# Editing a minibinder against a Prevotella DUF4878 protein

The target is a DUF4878 domain-containing protein from Prevotella.

Target sequence: MKQLLYALFLAVLLLSSCSRKKETDHGAVAAEAAKHYYENLISGKYKLFLEGMNLPDKLPRSYESQMLKNFEVFIKRQEKEHKGIRQVSVHSAQFRAKDSTANAYLLLHYGDSTTEQVVVPMLKKRGLWYMR

Starting binder: LRRTLRRLRRYLRRRRGRRPREEDREVYEEFIRRLFEAAFDYVEERRRRRGRGVRSAALYIRFMHLRFRLFRAIYFDDDDDEADELLDELEAI

The two are predicted to dock like this:
């Protein structure tokens, strides 16, 4: 009698686990995208980082050049002050279904063995997550 | 930082009601450049006040995203209400 209850309980737990597999965690998807963009930034791939932003169709070349230079200055500052950003990881995310936005909370791991949490605002546009 | 933000608000008020022009882009790019420089100065001053253990990347990243949204609002979208909201956010930092 008790063995039947355990078998039934285990079967219910297994079914519950399978059901949760179907639901998309939109916040986790957004945070993974933000992490990927910031991996480009810390690797010096500044144009790829810029392309992760919610850009207008035509971006003036002078503004693009300014942004790419600003990213480089920021990264060089982190190299001097913290021995660089060596790794980015996902801490958490906060999804808003109302407007398909999210806040991605990332951890920056510095070469001096310290960490810092940062917030990256995200927007889903045409099925893809961009920094907004 | 505040001085740059006040000058940008003044420029936006003078421009209000006319279409953006090519010389407006150059003016906005100069303001955006000055905001980037002012953000470095602000973060460095805050580090001095709060002590040597304060990390500044979160502030730079917040400034970077707000600055991008601001440029988009004022130049591409011509959205004065969004621009005013973003300027308020920048002043609140």
């Amino acid at each position: 009698m008790k063995q039947l209850l355990y078998a039934l309980f285990l079967a219910v737990l297994l079914l519950s686990s399978c059901s949760r597999k179907k639901e998309t965690d939109h916040g986790a998807v957004a945070a993974e995208a933000a992490k990927h963009y910031y991996e480009n930034l810390i690797s010096g791939k500044y144009k790829l980082f810029l392309e992760g932003m919610n850009l207008p169709d035509k971006l003036p070349r002078s503004y693009e050049s300014q942004m790419l230079k600003n990213f480089e200055v920021f990264i060089k500052r982190q190299e001097k002050e913290h021995k660089g950003i060596r790794q980015v990881s996902v801490h958490s995310a906060q999804f808003r279904a109302k407007d398909s936005t999210a806040n991605a909370y990332l951890l920056l791991h510095y070469g001096d063995s310290t960490t810092e949490q940062v917030v990256v605002p995200m927007l889903k546009k045409r099925g893809l997550w961009y920094m907004r | 930082l505040r001085r740059t933000l006040r000058r940008l608000r003044r420029y936006l008020r003078r421009r209000r009601g006319r279409r953006p022009r090519e010389e407006d882009r150059e003016v906005y790019e100069e303001f955006i450049r000055r905001l980037f420089e002012a953000a470095f100065d602000y973060v460095e001053e805050r580090r001095r006040r709060r002590g040597r253990g304060v990390r500044s990347a979160a502030l730079y990243i917040r400034f970077m995203h707000l600055r991008f949204r601001l440029f988009r609002a004022i130049y591409f979208d011509d959205d004065d209400d969004e621009a005013d909201e973003l300027l308020d956010e920048l002043e609140a930092i």

All structures and binding effects described here come from computation, not experiment.

## 1. What does F40D + H65R do?

In the binder's second helix, F40 rests against the target's V73 and R77. In the third, H65 hydrogen-bonds to target Y38 and touches P121 and M131.

Computed binding goes down, so the starting design remains the current lead. D40 forms a salt bridge with R77 but gives up V73, while R65 keeps only P121. The new charge pair probably cannot repay the lost packing, though either edit could be responsible.

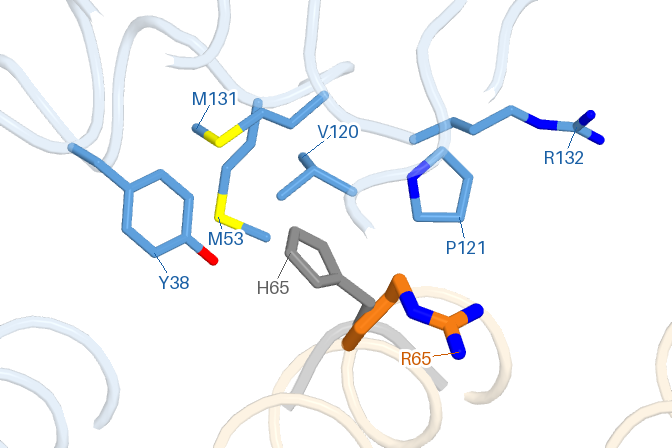
H65R near target Y38, P121 and M131, with the old side chain gray, the new one orange and target residues blue. Each close-up shows one of several predicted models, with close polar atoms joined by dashes; the text counts only contacts that most of the models share.

## 2. How does E44K + I61D fare?

Binder E44, in the second helix, pairs with target R77 and lies near the like-charged E81. Binder I61, in the third, nestles among target Y38, F74 and V118.

The mutant is predicted to bind far more weakly and is dropped. It has no reliable modelled placement, so its contacts are unknown. Burying aspartate in a hydrophobic patch is a plausible cause, but lysine could also repel R77.

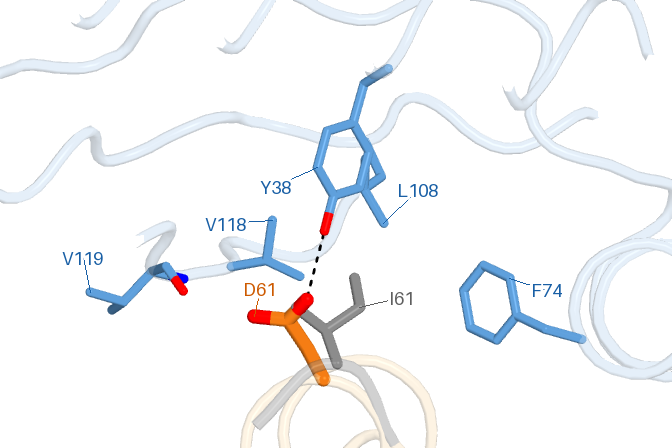
I61D beside target Y38, F74 and V118.

## 3. What happens with R46L?

R46, in the binder's second helix, makes no lasting contact with the target.

The edit is predicted to be neutral and is not kept. Leucine finds no partner either, which probably explains the indifference.

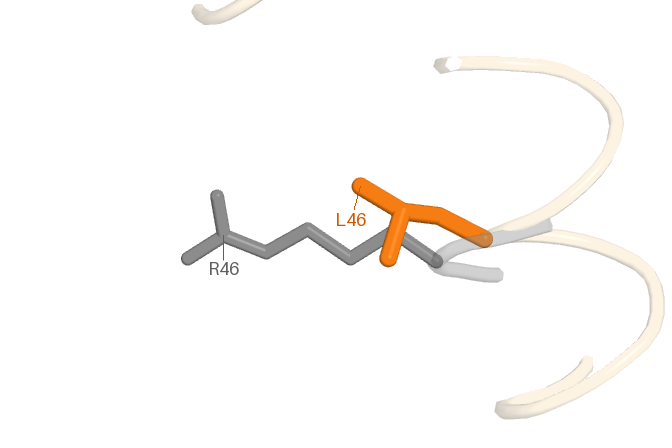
R46L, with no target residue close enough to draw.

## 4. What is the effect of F68E?

F68, in the binder's third helix, lies against target M53, N54, L55 and M67.

Computed binding stays about level, and the current lead stands. Glutamate still touches M53 and M67 and adds a hydrogen bond to target Y63, which may offset the loss of the ring.

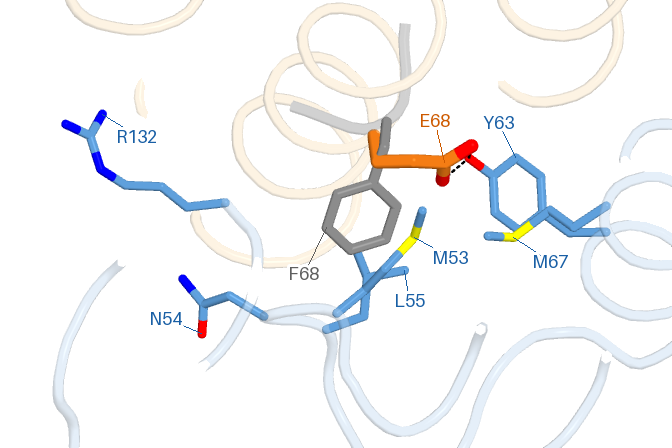
F68E among target M53, L55, Y63 and M67.

## 5. What about F68M + R72Q?

This mutant replaces the same ring together with binder R72, a turn further on, which hydrogen-bonds to the backbone of target N54.

The modelled interface deteriorates sharply, and both edits are discarded. M68 touches target M53, L55, Y63 and M67, while Q72 meets P56 but loses the backbone bond. Since position 68 tolerates glutamate, suspicion falls on R72Q, although it is never tested alone.

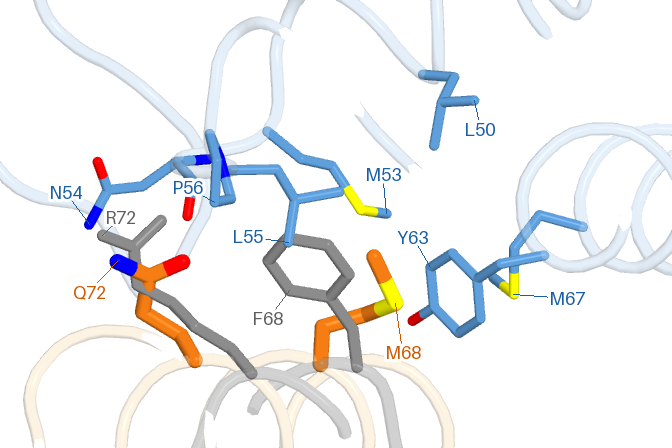
F68M + R72Q near target M53, N54, L55 and P56.

## 6. What does H65F + R67N change?

Both sites are in the binder's third helix, where H65 hydrogen-bonds to target Y38 and R67 to target N70.

Computed binding goes up, and this mutant becomes the current lead. F65 settles against target F49, M53 and M131, whereas N67 only grazes Y63. A nonpolar ring seems well suited to that greasy pocket, but the pairing leaves each edit's share uncertain.

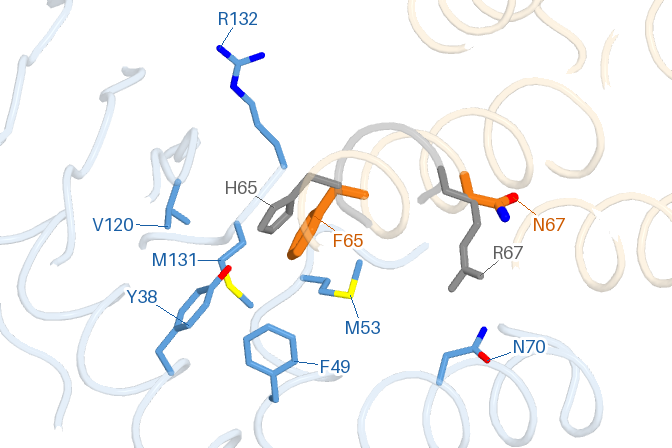
H65F + R67N with target F49, M53, N70 and M131.

## 7. How does M64Q + F76W compare?

In the binder's third helix, M64 contacts target F71 and F74, and F76 covers the target loop residues P56, K58 and P60.

The pair is predicted to be strongly deleterious and is set aside. Q64 trades its aromatic neighbors for a hydrogen bond to target N70, while W76 keeps the same partners. Lost hydrophobic packing at 64 looks the likelier cause, though tryptophan's bulk may contribute.

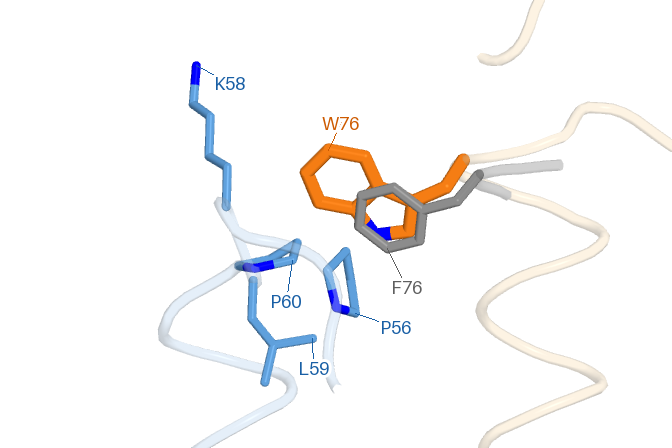
F76W against target P56, K58, L59 and P60.

## 8. Where does R33N lead?

In the current lead, second-helix R33 only brushes target Q66.

The modelled interface is essentially unchanged, and arginine stays. Asparagine makes equally faint contact, suggesting that little depends on this side chain.

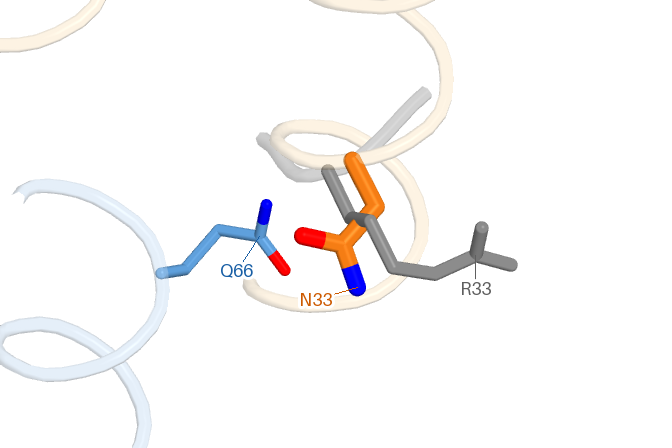
R33N beside target Q66.

## 9. What does F65L do?

Binder F65 occupies the pocket formed by target F49, M53 and M131.

With leucine, the binder is predicted to bind more weakly, so phenylalanine remains. L65 reaches only M53, and binder F68 slips off target N54 and P56. Being hydrophobic is apparently insufficient without the ring's reach.

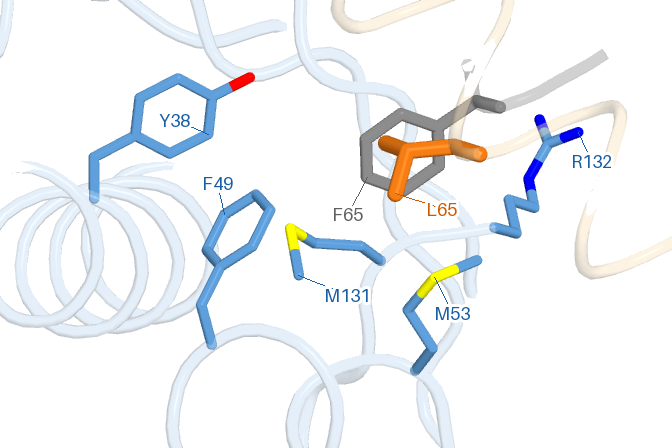
F65L near target F49, M53 and M131.

## 10. What happens with F65I + F68I?

Binder F65 sits in its pocket, while F68 now spans target M53 through P56, plus Y63 and M67.

Computed binding falls, and neither edit is kept. I65 touches only M53, I68 retains M53, L55 and M67, and binder F76 loses target K58 and P60. The shortfall at 65 resembles leucine's and could be enough to explain the result.

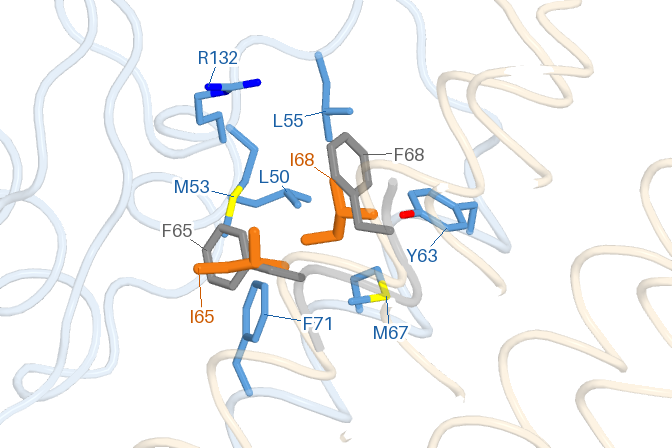
F65I + F68I near target M53, L55, Y63 and M67.

## 11. How does F65W fare?

Here tryptophan replaces the binder phenylalanine that contacts target F49, M53 and M131.

The edit is predicted to be deleterious, leaving the current lead in place. W65 keeps M53 and M131 and reaches target R132, but misses F49. The pocket seems to select for shape, since both larger and smaller replacements lose that contact.

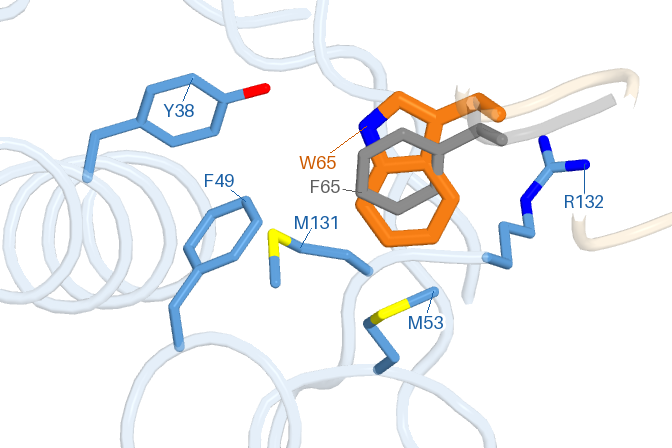
W replacing F at binder position 65 (F65W), near target F49, M53, M131 and R132.

## 12. What is the effect of I32V?

I32, in the binder's second helix, leans on target Y63.

Computed binding holds steady, and the edit is not adopted. Valine still reaches Y63, so isoleucine's extra carbon appears dispensable.

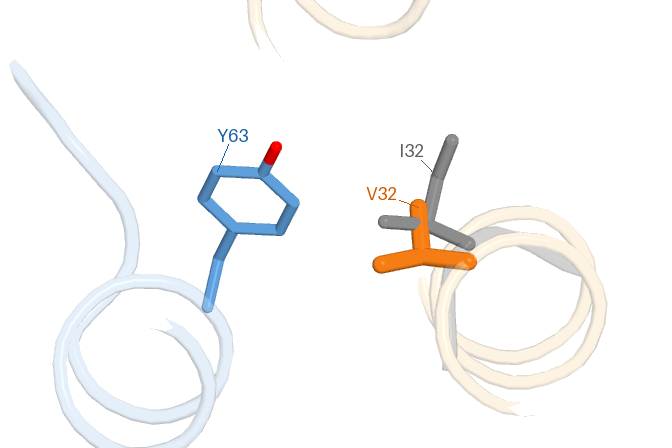
I32V beside target Y63.

## 13. What about A57P + F68V?

Early in the binder's third helix, A57 touches target F74 and makes a backbone hydrogen bond to E116. Binder F68 spreads over the target's M53–P56 loop, Y63 and M67.

The modelled interface deteriorates, and the mutant is dropped. P57 adds contacts with target Q78 and Y110 but loses the E116 bond, consistent with proline's lack of a backbone NH. V68 holds only M53 and L55. Either loss could matter.

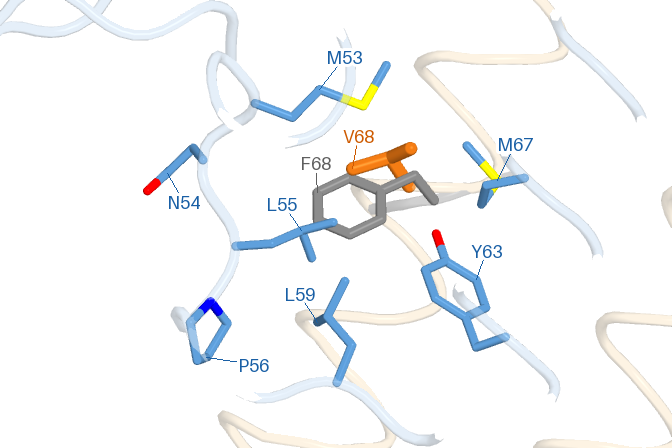
F68V near target M53, L55, P56 and M67.

## 14. What does E29L change?

E29, in the binder's second helix, hydrogen-bonds to target S62.

This edit is predicted to be beneficial and joins the current lead. Leucine only skims target S62 and Y63. Further along, binder F40 gains a backbone hydrogen bond with target R77, while binder E44 loses its salt bridge there. The contacts offer no clear explanation, though removing a charge beside Y63 may help.

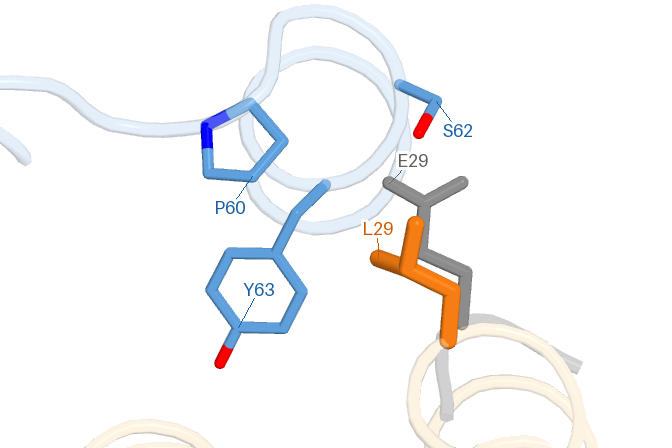
E29L near target P60, S62 and Y63.

## 15. How does I32L + F71L compare?

Binder I32 and F71 meet target Y63 from the second and third helices, and F71 also touches target P60.

The mutant is predicted to bind more tightly and takes over as the current lead. Both leucines contact Y63, and binder L29 now reaches P60. The leucines may fit together better around the tyrosine, but neither edit can be credited alone.

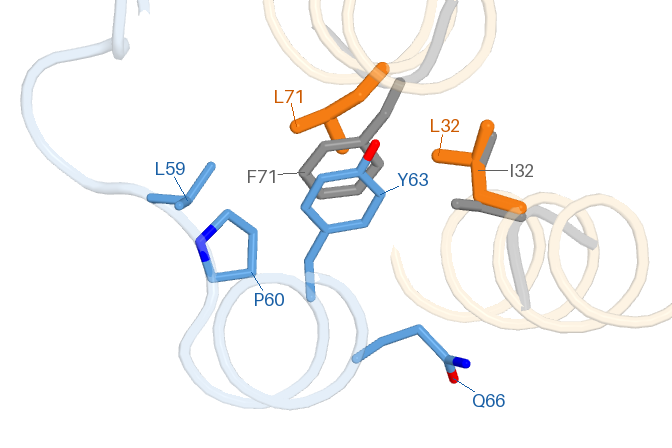
I32L + F71L near target L59, P60 and Y63.

## 16. What happens with R55N + L71F?

R55, in the loop before the binder's third helix, hydrogen-bonds to target H82 and T114, forms a salt bridge with D112, and lies along Y110 and E116. Binder L71 touches target Y63.

Computed binding goes down, and the current lead is retained. N55 keeps only the H82 bond and contact with E116, while F71 touches target L59, P60 and Y63. Losing arginine's reach and charge is a likely cause, although the restored ring may also cost something.

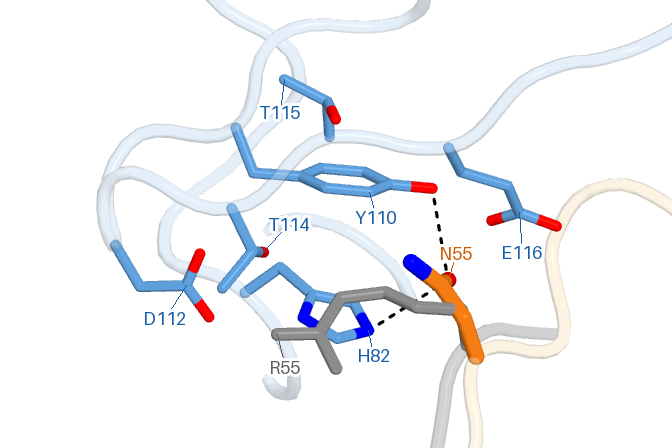
R55N among target H82, Y110, D112, T114 and E116.

## What does this target want from a binder?

The best design is mutant 15, which carries E29L + I32L + H65F + R67N + F71L. Its modelled interface is confident, and it is predicted to bind far more tightly than the starting binder.

Final binder: LRRTLRRLRRYLRRRRGRRPREEDREVYLEFLRRLFEAAFDYVEERRRRRGRGVRSAALYIRFMFLNFRLLRAIYFDDDDDEADELLDELEAI

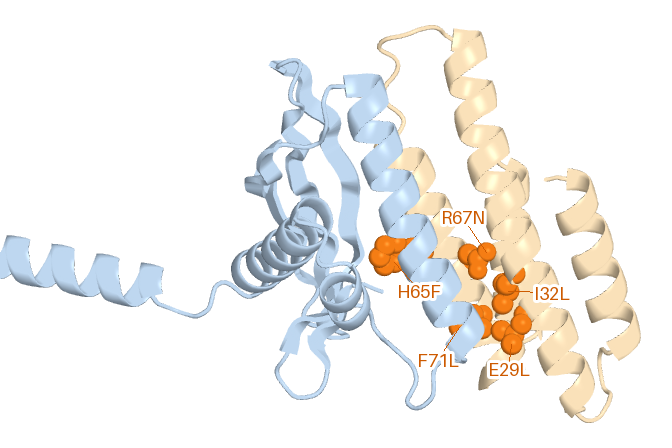
The final complex, with the target pale blue, the binder pale orange and side chains that differ from the start as orange spheres.

The predictions favor a hydrophobic core along the binder's third helix. The clearest preference is phenylalanine at 65, against target F49, M53 and M131. Paired edits also suggest keeping nonpolar I61 and M64 against the target's aromatic residues, and F40 against its V73. Around target Y63 and P60, the favored arrangement is leucine at binder positions 29, 32 and 71.

At the edges, again judging from paired edits, the predictions favor R55 reaching target H82, D112 and T114, R72 bonding to the backbone of target N54, and a free backbone NH at 57 for target E116. Binder positions 33 and 46 tolerate the substitutions tried, as does 68 with glutamate. They argue against charged or polar side chains at 40, 61 and 64, proline at 57, and leucine, isoleucine or tryptophan at 65.